The target is a beta-lactamase-inhibitor-like, PepSY-like protein from Chishuiella. The site of interest lies mostly on its beta strands and neighboring loops, where tyrosines and threonines sit among charged side chains.

Target sequence: MKKYIYLSLLSFISVGFYSCKEFKNSINDTLNEKVDSVEDEKATPVSTHVEKEDELVLVNNLHALEKAEKALRNRNEFKGKDIFIYRTIHFYDDGRINVKLQNPDNPLFIDQYQYKDEKWEEPTPVRLSKNDKIKEDLVNLNRVSFLHVNNVYNALVEKRKEIGSKSTDYTIYVAYYKDRVNWYPSTLSNDRYEYDIEFNEDGTLKSFEMK

The starting design is a 94-residue minibinder: RFRYRAKIKGIDFKLTDLNDGDLVMIEFEYEGIKYTIFYDVEDEEYWAGEVRDENGEVIPNFEDDFDKVVDELKDELEEAIEELKEEREEEEEE

Predicted starting complex, target first:
């Protein structure tokens, strides 16, 4: 393979350096976005973190979402078993995921799981009341994918731009209730109006209406 | 969607029927913190939705404090829900 980057043939130029990258200096100045990003970062007033692999917020980071779901499924207690979500999943701006799951060895127990620092922490028990009807509020993780939350994110970005909202709040949660899926937030606003926003089960936009 | 606003002991509760009335979303501010909770009508149970600080930023891991607040405001929440039910019945008669 052209050592280089096929596609980028267009960008490249590319480029057998010798020694090599030397002309990196001269040839790549305009082409290599990554390196230029570092330089742009240096000149950028934002001074945000060019080196952050997860510069994307969680819900816009498909790789991080897929990694988190795979890591959950690979935990020893779930090996070869279905995973049942109890009521809600919260996806936070800071990269955490909170979820309650049915205990894989005792269907009467619910445990709290938190994904933090790219790892699932040890679960803790959830205290239940006698009126909790666990079975009615479970959903199989196979029905939903953490990746669905990215569809919600995309719709939120589009609609916030459309109404001129300045919000950058990308915490999203989903609630499962009696075989129904509701994604949140369900209200967006600007300085003048509030809007109802609804999502399909897969997180794609269902409706958007001024209140 | 049926919506109702109740003011109980100085707290404004905004209630919204969801899922054909099986679930009620309740929004209120208490001690500077904004809460969104859900009330399961059939099971008569509350569960957490979202909590935001005074600046509107989401507070992660607020579930334990949420349970405390729901317990503190149990009577107020019950009264707000009863008002919603009464208002809903009046509209159905009309």
């Amino acid at each position: 393979m052209k050592k280089y980057i096929y596609l980028s043939l267009l960008s490249f130029i590319s480029v057998g350096f010798y020694s090599c990258k030397e002309f990196k200096n001269s040839i790549n100045d305009t082409l290599n976005e990554k390196v230029d990003s570092v330089e742009d970062e240096k000149a950028t007033p934002v001074s945000t973190h060019v080196e952050k692999e997860d510069e994307l917020v969680l819900v816009n980071n498909l790789h991080a979402l897929e990694k988190a779901e795979k890591a959950l499924r690979n935990r020893n207690e779930f090996k070869g078993k279905d995973i049942f979500i109890y009521r809600t999943i919260h996806f936070y701006d800071d990269g955490r995921i909170n979820v309650k799951l049915q205990n894989p060895d005792n269907p009467l127990f619910i445990d709290q799981y938190q994904y933090k620092d790219e790892k699932w922490e040890e679960p803790t028990p959830v205290r239940l009341s006698k009126n909790d009807k666990i079975k009615e509020d479970l959903v199989n993780l196979n029905r939903v994918s953490f990746l669905h939350v990215n569809n919600v994110y995309n719709a939120l970005v589009e609609k916030r731009k459309e109404i001129g909202s300045k919000s950058t709040d990308y915490t999203i949660y989903v609630a499962y209730y009696k075989d129904r899926v509701n994604w949140y937030p369900s209200t967006l606003s600007n300085d003048r109006y509030e809007y109802d926003i609804e999502f399909n089960e897969d997180g794609t936009l269902k409706s958007f209406e001024m209140k | 969607r049926f919506r109702y606003r109740a003011k109980i002991k100085g707290i404004d509760f905004k209630l919204t029927d969801l899922n054909d009335g099986d679930l009620v979303m309740i929004e209120f501010e208490y001690e500077g913190i904004k809460y969104t909770i859900f009330y399961d009508v059939e099971d008569e149970e509350y569960w957490a939705g979202e909590v935001r600080d005074e600046n509107g930023e989401v507070i992660p891991n607020f579930e334990d404090d949420f349970d405390k607040v729901v317990d503190e405001l149990k009577d107020e929440l019950e009264e707000a829900i009863e008002e919603l039910k009464e208002e809903r019945e009046e509209e159905e008669e009309e």

Every structure and binding effect described here is computed, and none is measured. Each step makes substitutions in the baseline, the best binder so far. At the outset that is the starting design, which has no reliable predicted position on the target.

Step 1 puts methionine in place of Asn19, in a binder loop, and underperforms in silico. A polar amide becomes a flexible hydrophobic chain, but neither version docks convincingly, so contacts cannot explain the loss.

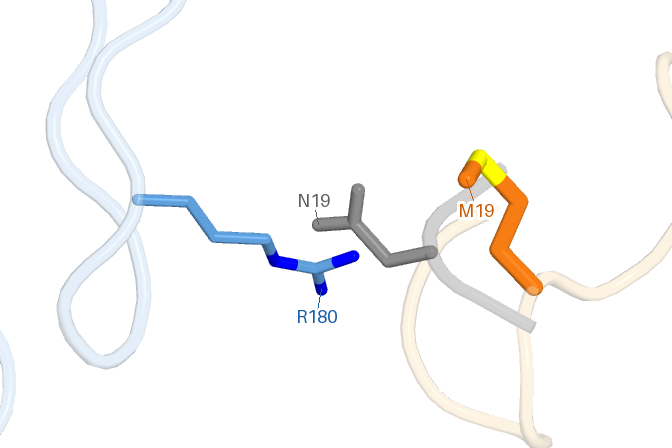
Methionine (orange) in place of Asn19 (gray) near the target's Arg180 (blue), with the old binder overlaid on the new pose. Each close-up shows one of several predicted models, with close polar atoms joined by dashes; the text goes by what most predictions agree on, which may be fewer bonds.

Step 2 combines leucine in place of Asp22, tyrosine in place of Ile33 and lysine in place of Arg52, and comes out about level with the baseline. These substitutions, on binder strands 3, 4 and 5, leave the docking uncertain and are not kept.

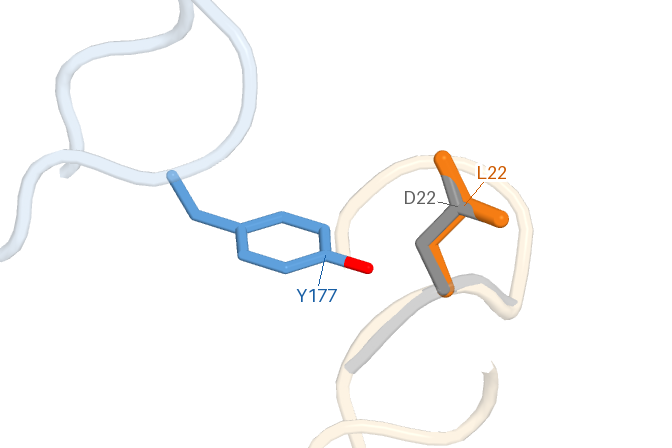
Leucine in place of Asp22 near the target's Tyr177, with the old binder overlaid on the new pose.

With phenylalanine in place of Asp40, step 3 underperforms in silico. Trading an acid on strand 4 for an aromatic ring adds hydrophobic surface, yet the binder still finds no definite position.

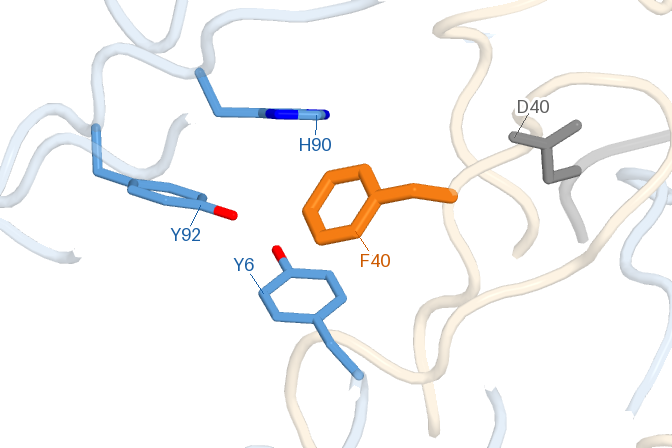
Phenylalanine in place of Asp40, old and new binders superimposed, with the target's Tyr6, His90 and Tyr92.

Step 4 tries glutamate in place of Asp20 and also underperforms. This loop residue keeps its charge and grows by one carbon. There is no trustworthy interface from which to read a cause.

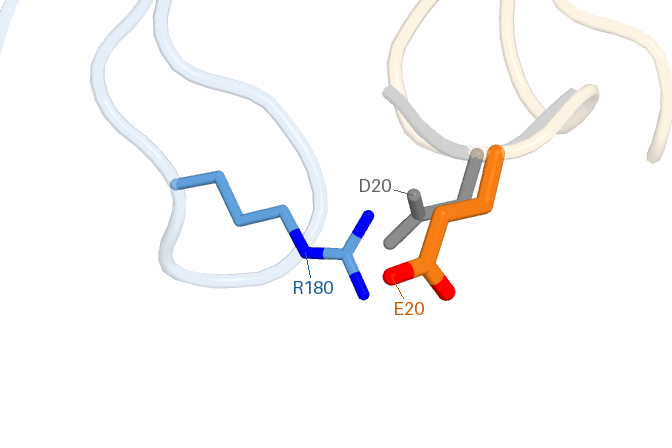
Glutamate in place of Asp20, old and new binders superimposed, near the target's Arg180.

Step 5 brings lysine in place of Arg3, glutamine in place of Asp22 and tryptophan in place of Arg52, and the set underperforms in silico. All three lie on binder strands. The placement stays unresolved, and the loss cannot be assigned to any one of them.

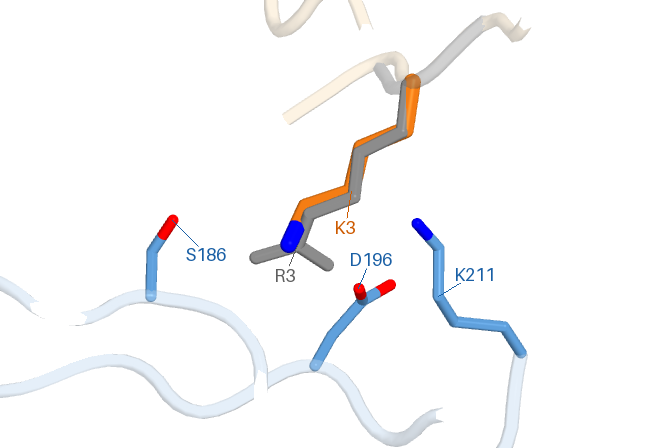
Lysine in place of Arg3, old and new binders superimposed, with the target's Ser186, Asp196 and Lys211.

Phenylalanine in place of Glu50, in step 6, underperforms the baseline. Here an acid on strand 5 becomes an aromatic ring, again without producing a believable complex.

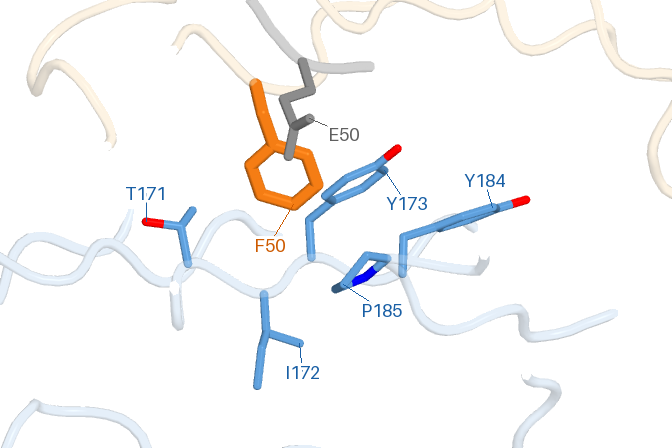
Phenylalanine in place of Glu50, with the target's Thr171, Tyr173 and Tyr184.

Step 7 puts asparagine in place of Asp40 and underperforms in silico. The substitution removes the charge while roughly preserving the shape. Both replacements at this position fare worse, which hints that the acid is useful, although the docking is too uncertain to show how.

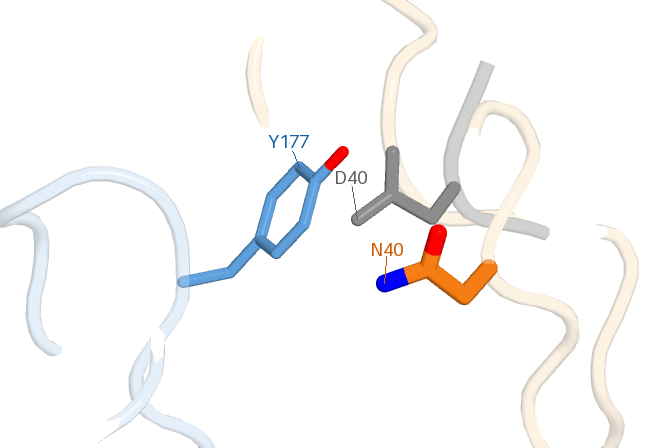
Asparagine in place of Asp40 near the target's Tyr177.

In step 8, tryptophan in place of Asn19, tyrosine in place of Asp20 and histidine in place of Glu45 together underperform. The added rings, in a loop and on strand 5, do not settle the binder on the target. The starting design remains the baseline.

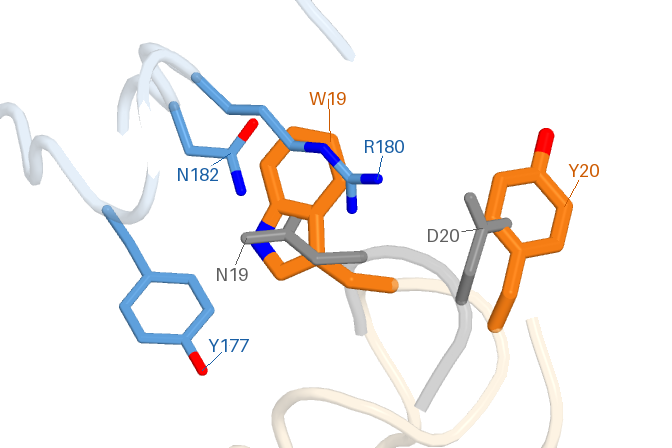
Tryptophan in place of Asn19 and tyrosine in place of Asp20, with the target's Tyr177, Arg180 and Asn182.

Step 9 puts serine in place of Val58 and outperforms the baseline in silico by a wide margin. The binder now has a well-defined pose, with this loop serine resting against the target's Tyr92 and Thr171. Both of those carry hydroxyl groups, so a small polar residue plausibly suits the spot better than a branched hydrophobic one. Since the valine version has no dependable structure for comparison, that remains an inference. Ser58 is carried forward.

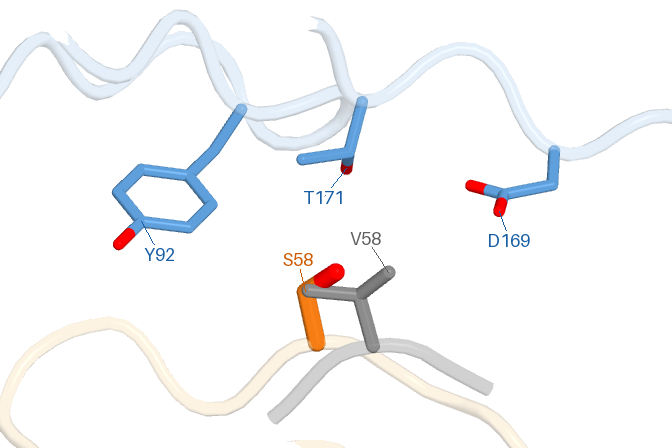
Serine in place of Val58, with the target's Tyr92, Asp169 and Thr171.

With glutamine in place of Asn61, step 10 underperforms heavily. The asparagine, in the same binder loop, only grazes the target's Arg96, Asn98 and Gln114, and glutamine makes similarly faint contact with Tyr92 and Asn98. However, the binder moves, and its neighboring Phe62 no longer lies against the target's His90. The longer side chain may therefore do its harm by disturbing the packing next door.

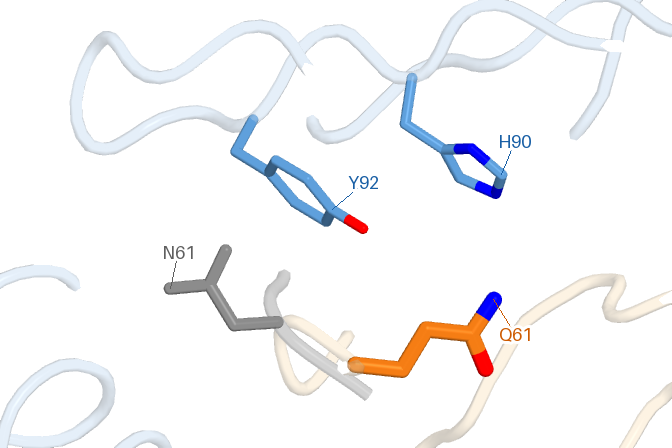
Glutamine in place of Asn61, old and new binders superimposed, with the target's His90 and Tyr92.

Serine in place of Trp47, in step 11, underperforms in silico by a large margin. From strand 5, the tryptophan spreads across the target's Arg87, Thr88, Ala175 and Tyr177. Serine is far too small to cover that patch, and the binder loses its defined pose. This suggests that the broad indole ring anchors the interface.

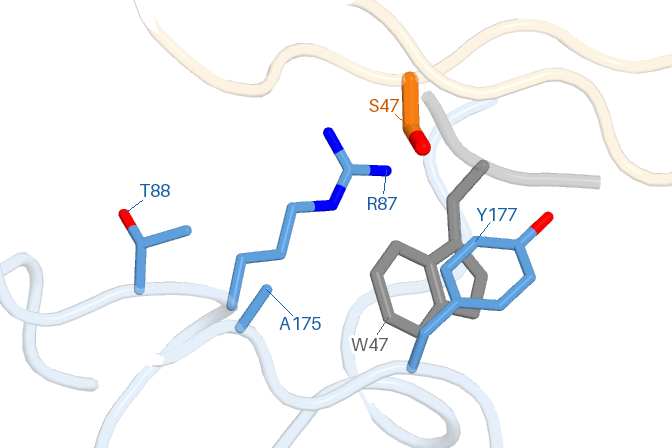
Serine in place of Trp47, with the target's Arg87, Thr88, Ala175 and Tyr177.

Step 12 tries lysine in place of Arg52, this time alone, and underperforms. Either residue reaches from strand 5 to form a salt bridge with the target's Asp169, but the binder sits differently with lysine. Charge is apparently only part of the story, and arginine's flat guanidinium group may hold a more suitable geometry.

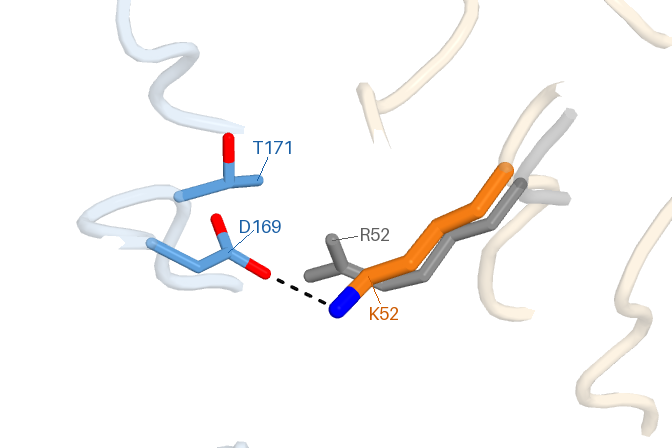
Lysine in place of Arg52, with the target's Asp169 and Thr171.

Glutamate in place of Leu18, in step 13, outperforms in silico and joins the baseline. The leucine on strand 2 just brushes the target's Tyr184, while glutamate lightly meets Asn182 and Ser186 as well. A polar side chain may be more at home among those neighbors.

The pose also adjusts. The binder's Glu42 is no longer close to the like-charged Glu136 of the target, which should help. On the other hand, the binder's Arg1 stops packing against the target's Glu198, and the binder's Lys14 approaches the target's Lys211. These mixed changes only partly explain the gain.

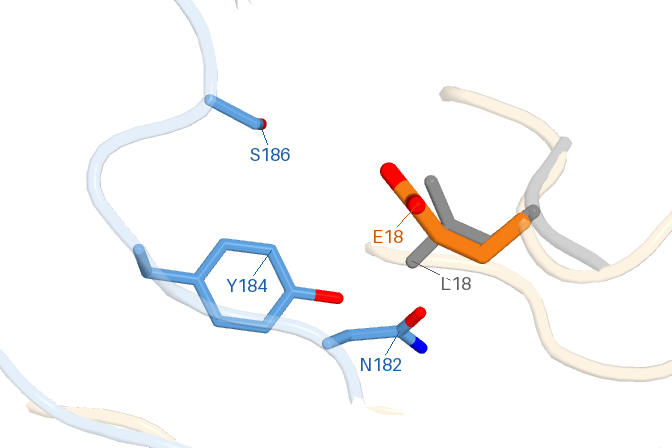
Glutamate in place of Leu18, old and new binders superimposed, with the target's Asn182, Tyr184 and Ser186.

Step 14 puts lysine in place of Asp43 and roughly ties with the baseline. The loop aspartate packs and pairs with the target's Lys133 but lies near its acidic Glu136. Lysine instead forms salt bridges with the target's Glu136 and Asp137, while coming close to its positive Arg87. As the pose changes, the binder's Asp40 also nears the target's Asp137. On this patch of mixed charge, the reversal seems to exchange one balance of attraction and repulsion for another. Asp43 stays.

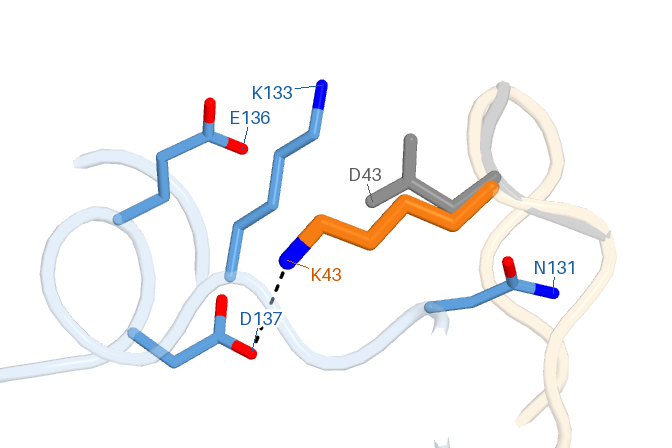
Lysine in place of Asp43, old and new binders superimposed, with the target's Lys133, Glu136 and Asp137.

Step 15 combines lysine in place of Glu18, glutamine in place of Glu42 and glutamine in place of Glu50, and greatly underperforms in silico. The new lysine hydrogen-bonds to the target's Ser186. At binder loop position 42, a salt bridge with the target's Lys178 becomes a hydrogen bond, while position 50 keeps its packing against the target's Tyr173.

The binder also shifts, so that its Ser58 hydrogen-bonds to the target's Asp169 and its Glu57 comes close to that same acid. The lost salt bridge and new repulsion could both contribute, but the three substitutions cannot be judged separately.

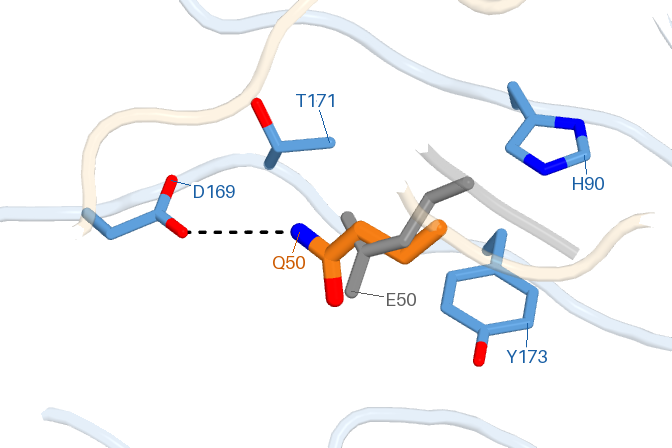
Glutamine in place of Glu50, with the target's His90, Asp169, Thr171 and Tyr173.

In step 16, asparagine in place of Arg52, arginine in place of Ser58 and arginine in place of Glu63 underperform severely. In the baseline, the binder's Arg52 pairs with the target's Asp169, and Glu63, on binder helix 1, pairs with the target's Lys100. The binder's Ser58 nestles against the target's Tyr92 and Thr171, hydrogen-bonds to that threonine, and has a backbone hydrogen bond with the target's Lys34.

After the substitutions, no reliable pose remains. Breaking the charge pairs and crowding the serine's spot are both plausible causes.

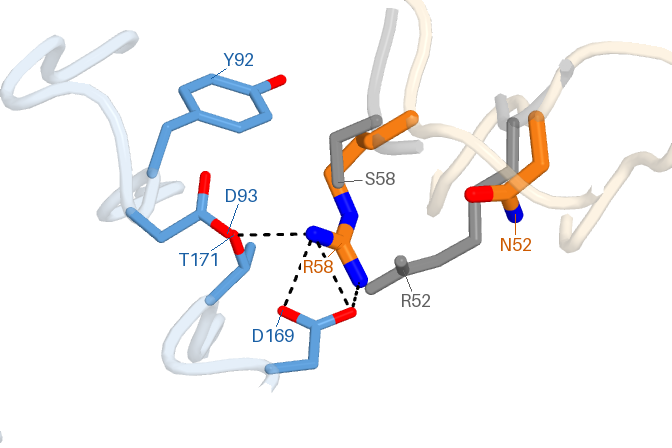
Arginine in place of Ser58 and asparagine in place of Arg52, with the target's Tyr92, Asp93, Asp169 and Thr171.

Step 17 brings histidine in place of Arg3, aspartate in place of Asn61 and leucine in place of Asp65, and the set outperforms in silico. On strand 1, the arginine forms a salt bridge with the target's Asp196 but also presses against its positive Lys211. Histidine, usually neutral, hydrogen-bonds to that aspartate and still packs against the lysine, probably with less repulsion.

The binder's Asp61 turns glancing contacts into a hydrogen bond with the target's Gln114, without the extra length of the glutamine tried earlier. On helix 1, the binder's Asp65 lies against the target's Phe23, whereas leucine finds no lasting partner. The pose moves as well, and no single substitution can take the credit. All three enter the baseline.

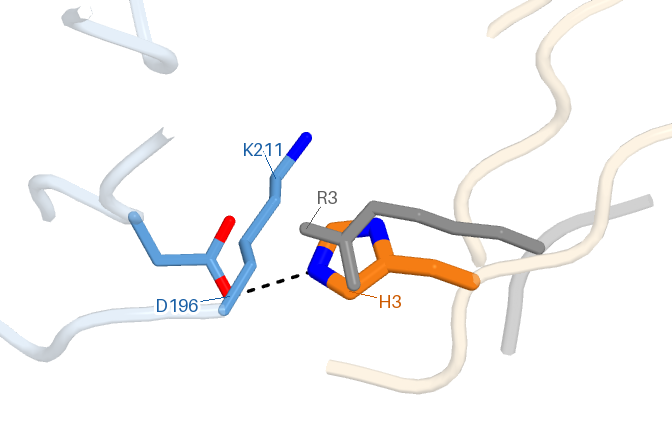
Histidine in place of Arg3, with the target's Asp196 and Lys211.

With aspartate in place of Arg52, step 18 underperforms in silico. The salt bridge to the target's Asp169 disappears, and the short acid makes no consistent contact. The binder's Ser58 gains packing against the target's Thr171, but the binder's Glu50 now sits near the target's Asp169. A lost attraction and an added repulsion probably outweigh that packing.

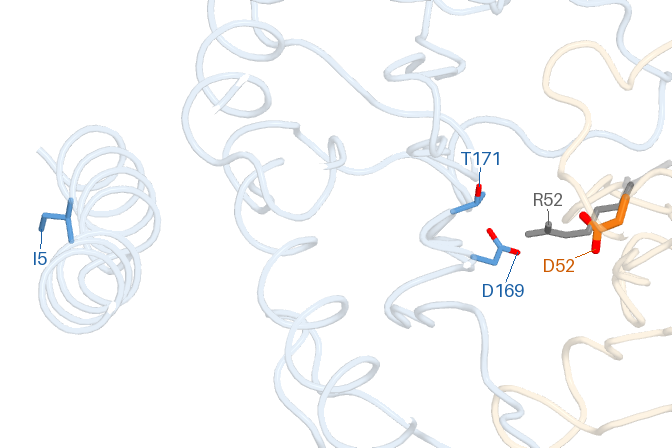
Aspartate in place of Arg52, with the target's Ile5, Asp169 and Thr171.

The best design overall comes from step 17. It carries histidine in place of Arg3, glutamate in place of Leu18, serine in place of Val58, aspartate in place of Asn61 and leucine in place of Asp65. It far outperforms the starting design in silico, and its interface is predicted with confidence.

Final sequence: RFHYRAKIKGIDFKLTDENDGDLVMIEFEYEGIKYTIFYDVEDEEYWAGEVRDENGESIPDFEDLFDKVVDELKDELEEAIEELKEEREEEEEE

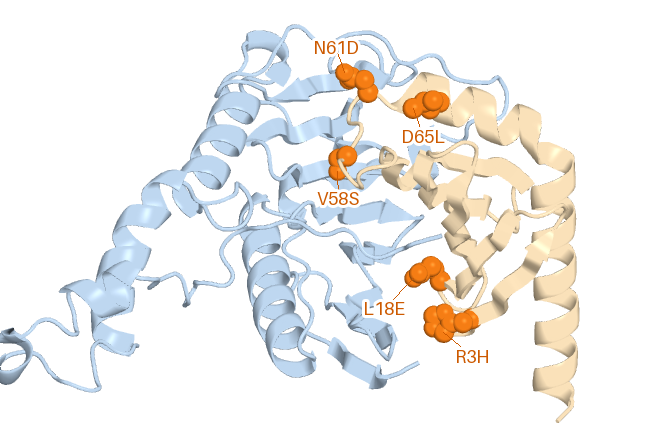
The whole final complex, with the target in pale blue, the binder in pale orange and the side chains that differ from the start as orange spheres.

Against this target, the predictions favor a core of aromatic and hydrophobic packing. A large ring at binder position 47, covering the patch around the target's Ala175 and Tyr177, has the most direct support. In the final model, the binder's Leu23, Met25 and Phe38 also meet the surface formed by the target's Tyr173, Tyr177 and Tyr184, and the binder's Phe62 rests on the target's His90, though no step substitutes these residues. Next to the target's Tyr92, the preference is for a small polar serine at binder position 58, and glutamate does better than leucine at binder position 18.

Around that core, the predictions favor matched charges, most clearly arginine at binder position 52 opposite the target's Asp169. Acids at binder positions 20, 42 and 63 face the target's Arg180, Lys178 and Lys100, and the binder's Asp40 hydrogen-bonds to the target's Tyr177. Histidine at binder position 3 and aspartate at 61 supply hydrogen bonds, with support only as part of a combined step.

The changes to avoid in the binder, by these predictions, are shrinking Trp47, replacing Arg52 even with lysine, lengthening position 61 to glutamine, and removing several interface charges at once. Position 58 is probably best kept small and polar.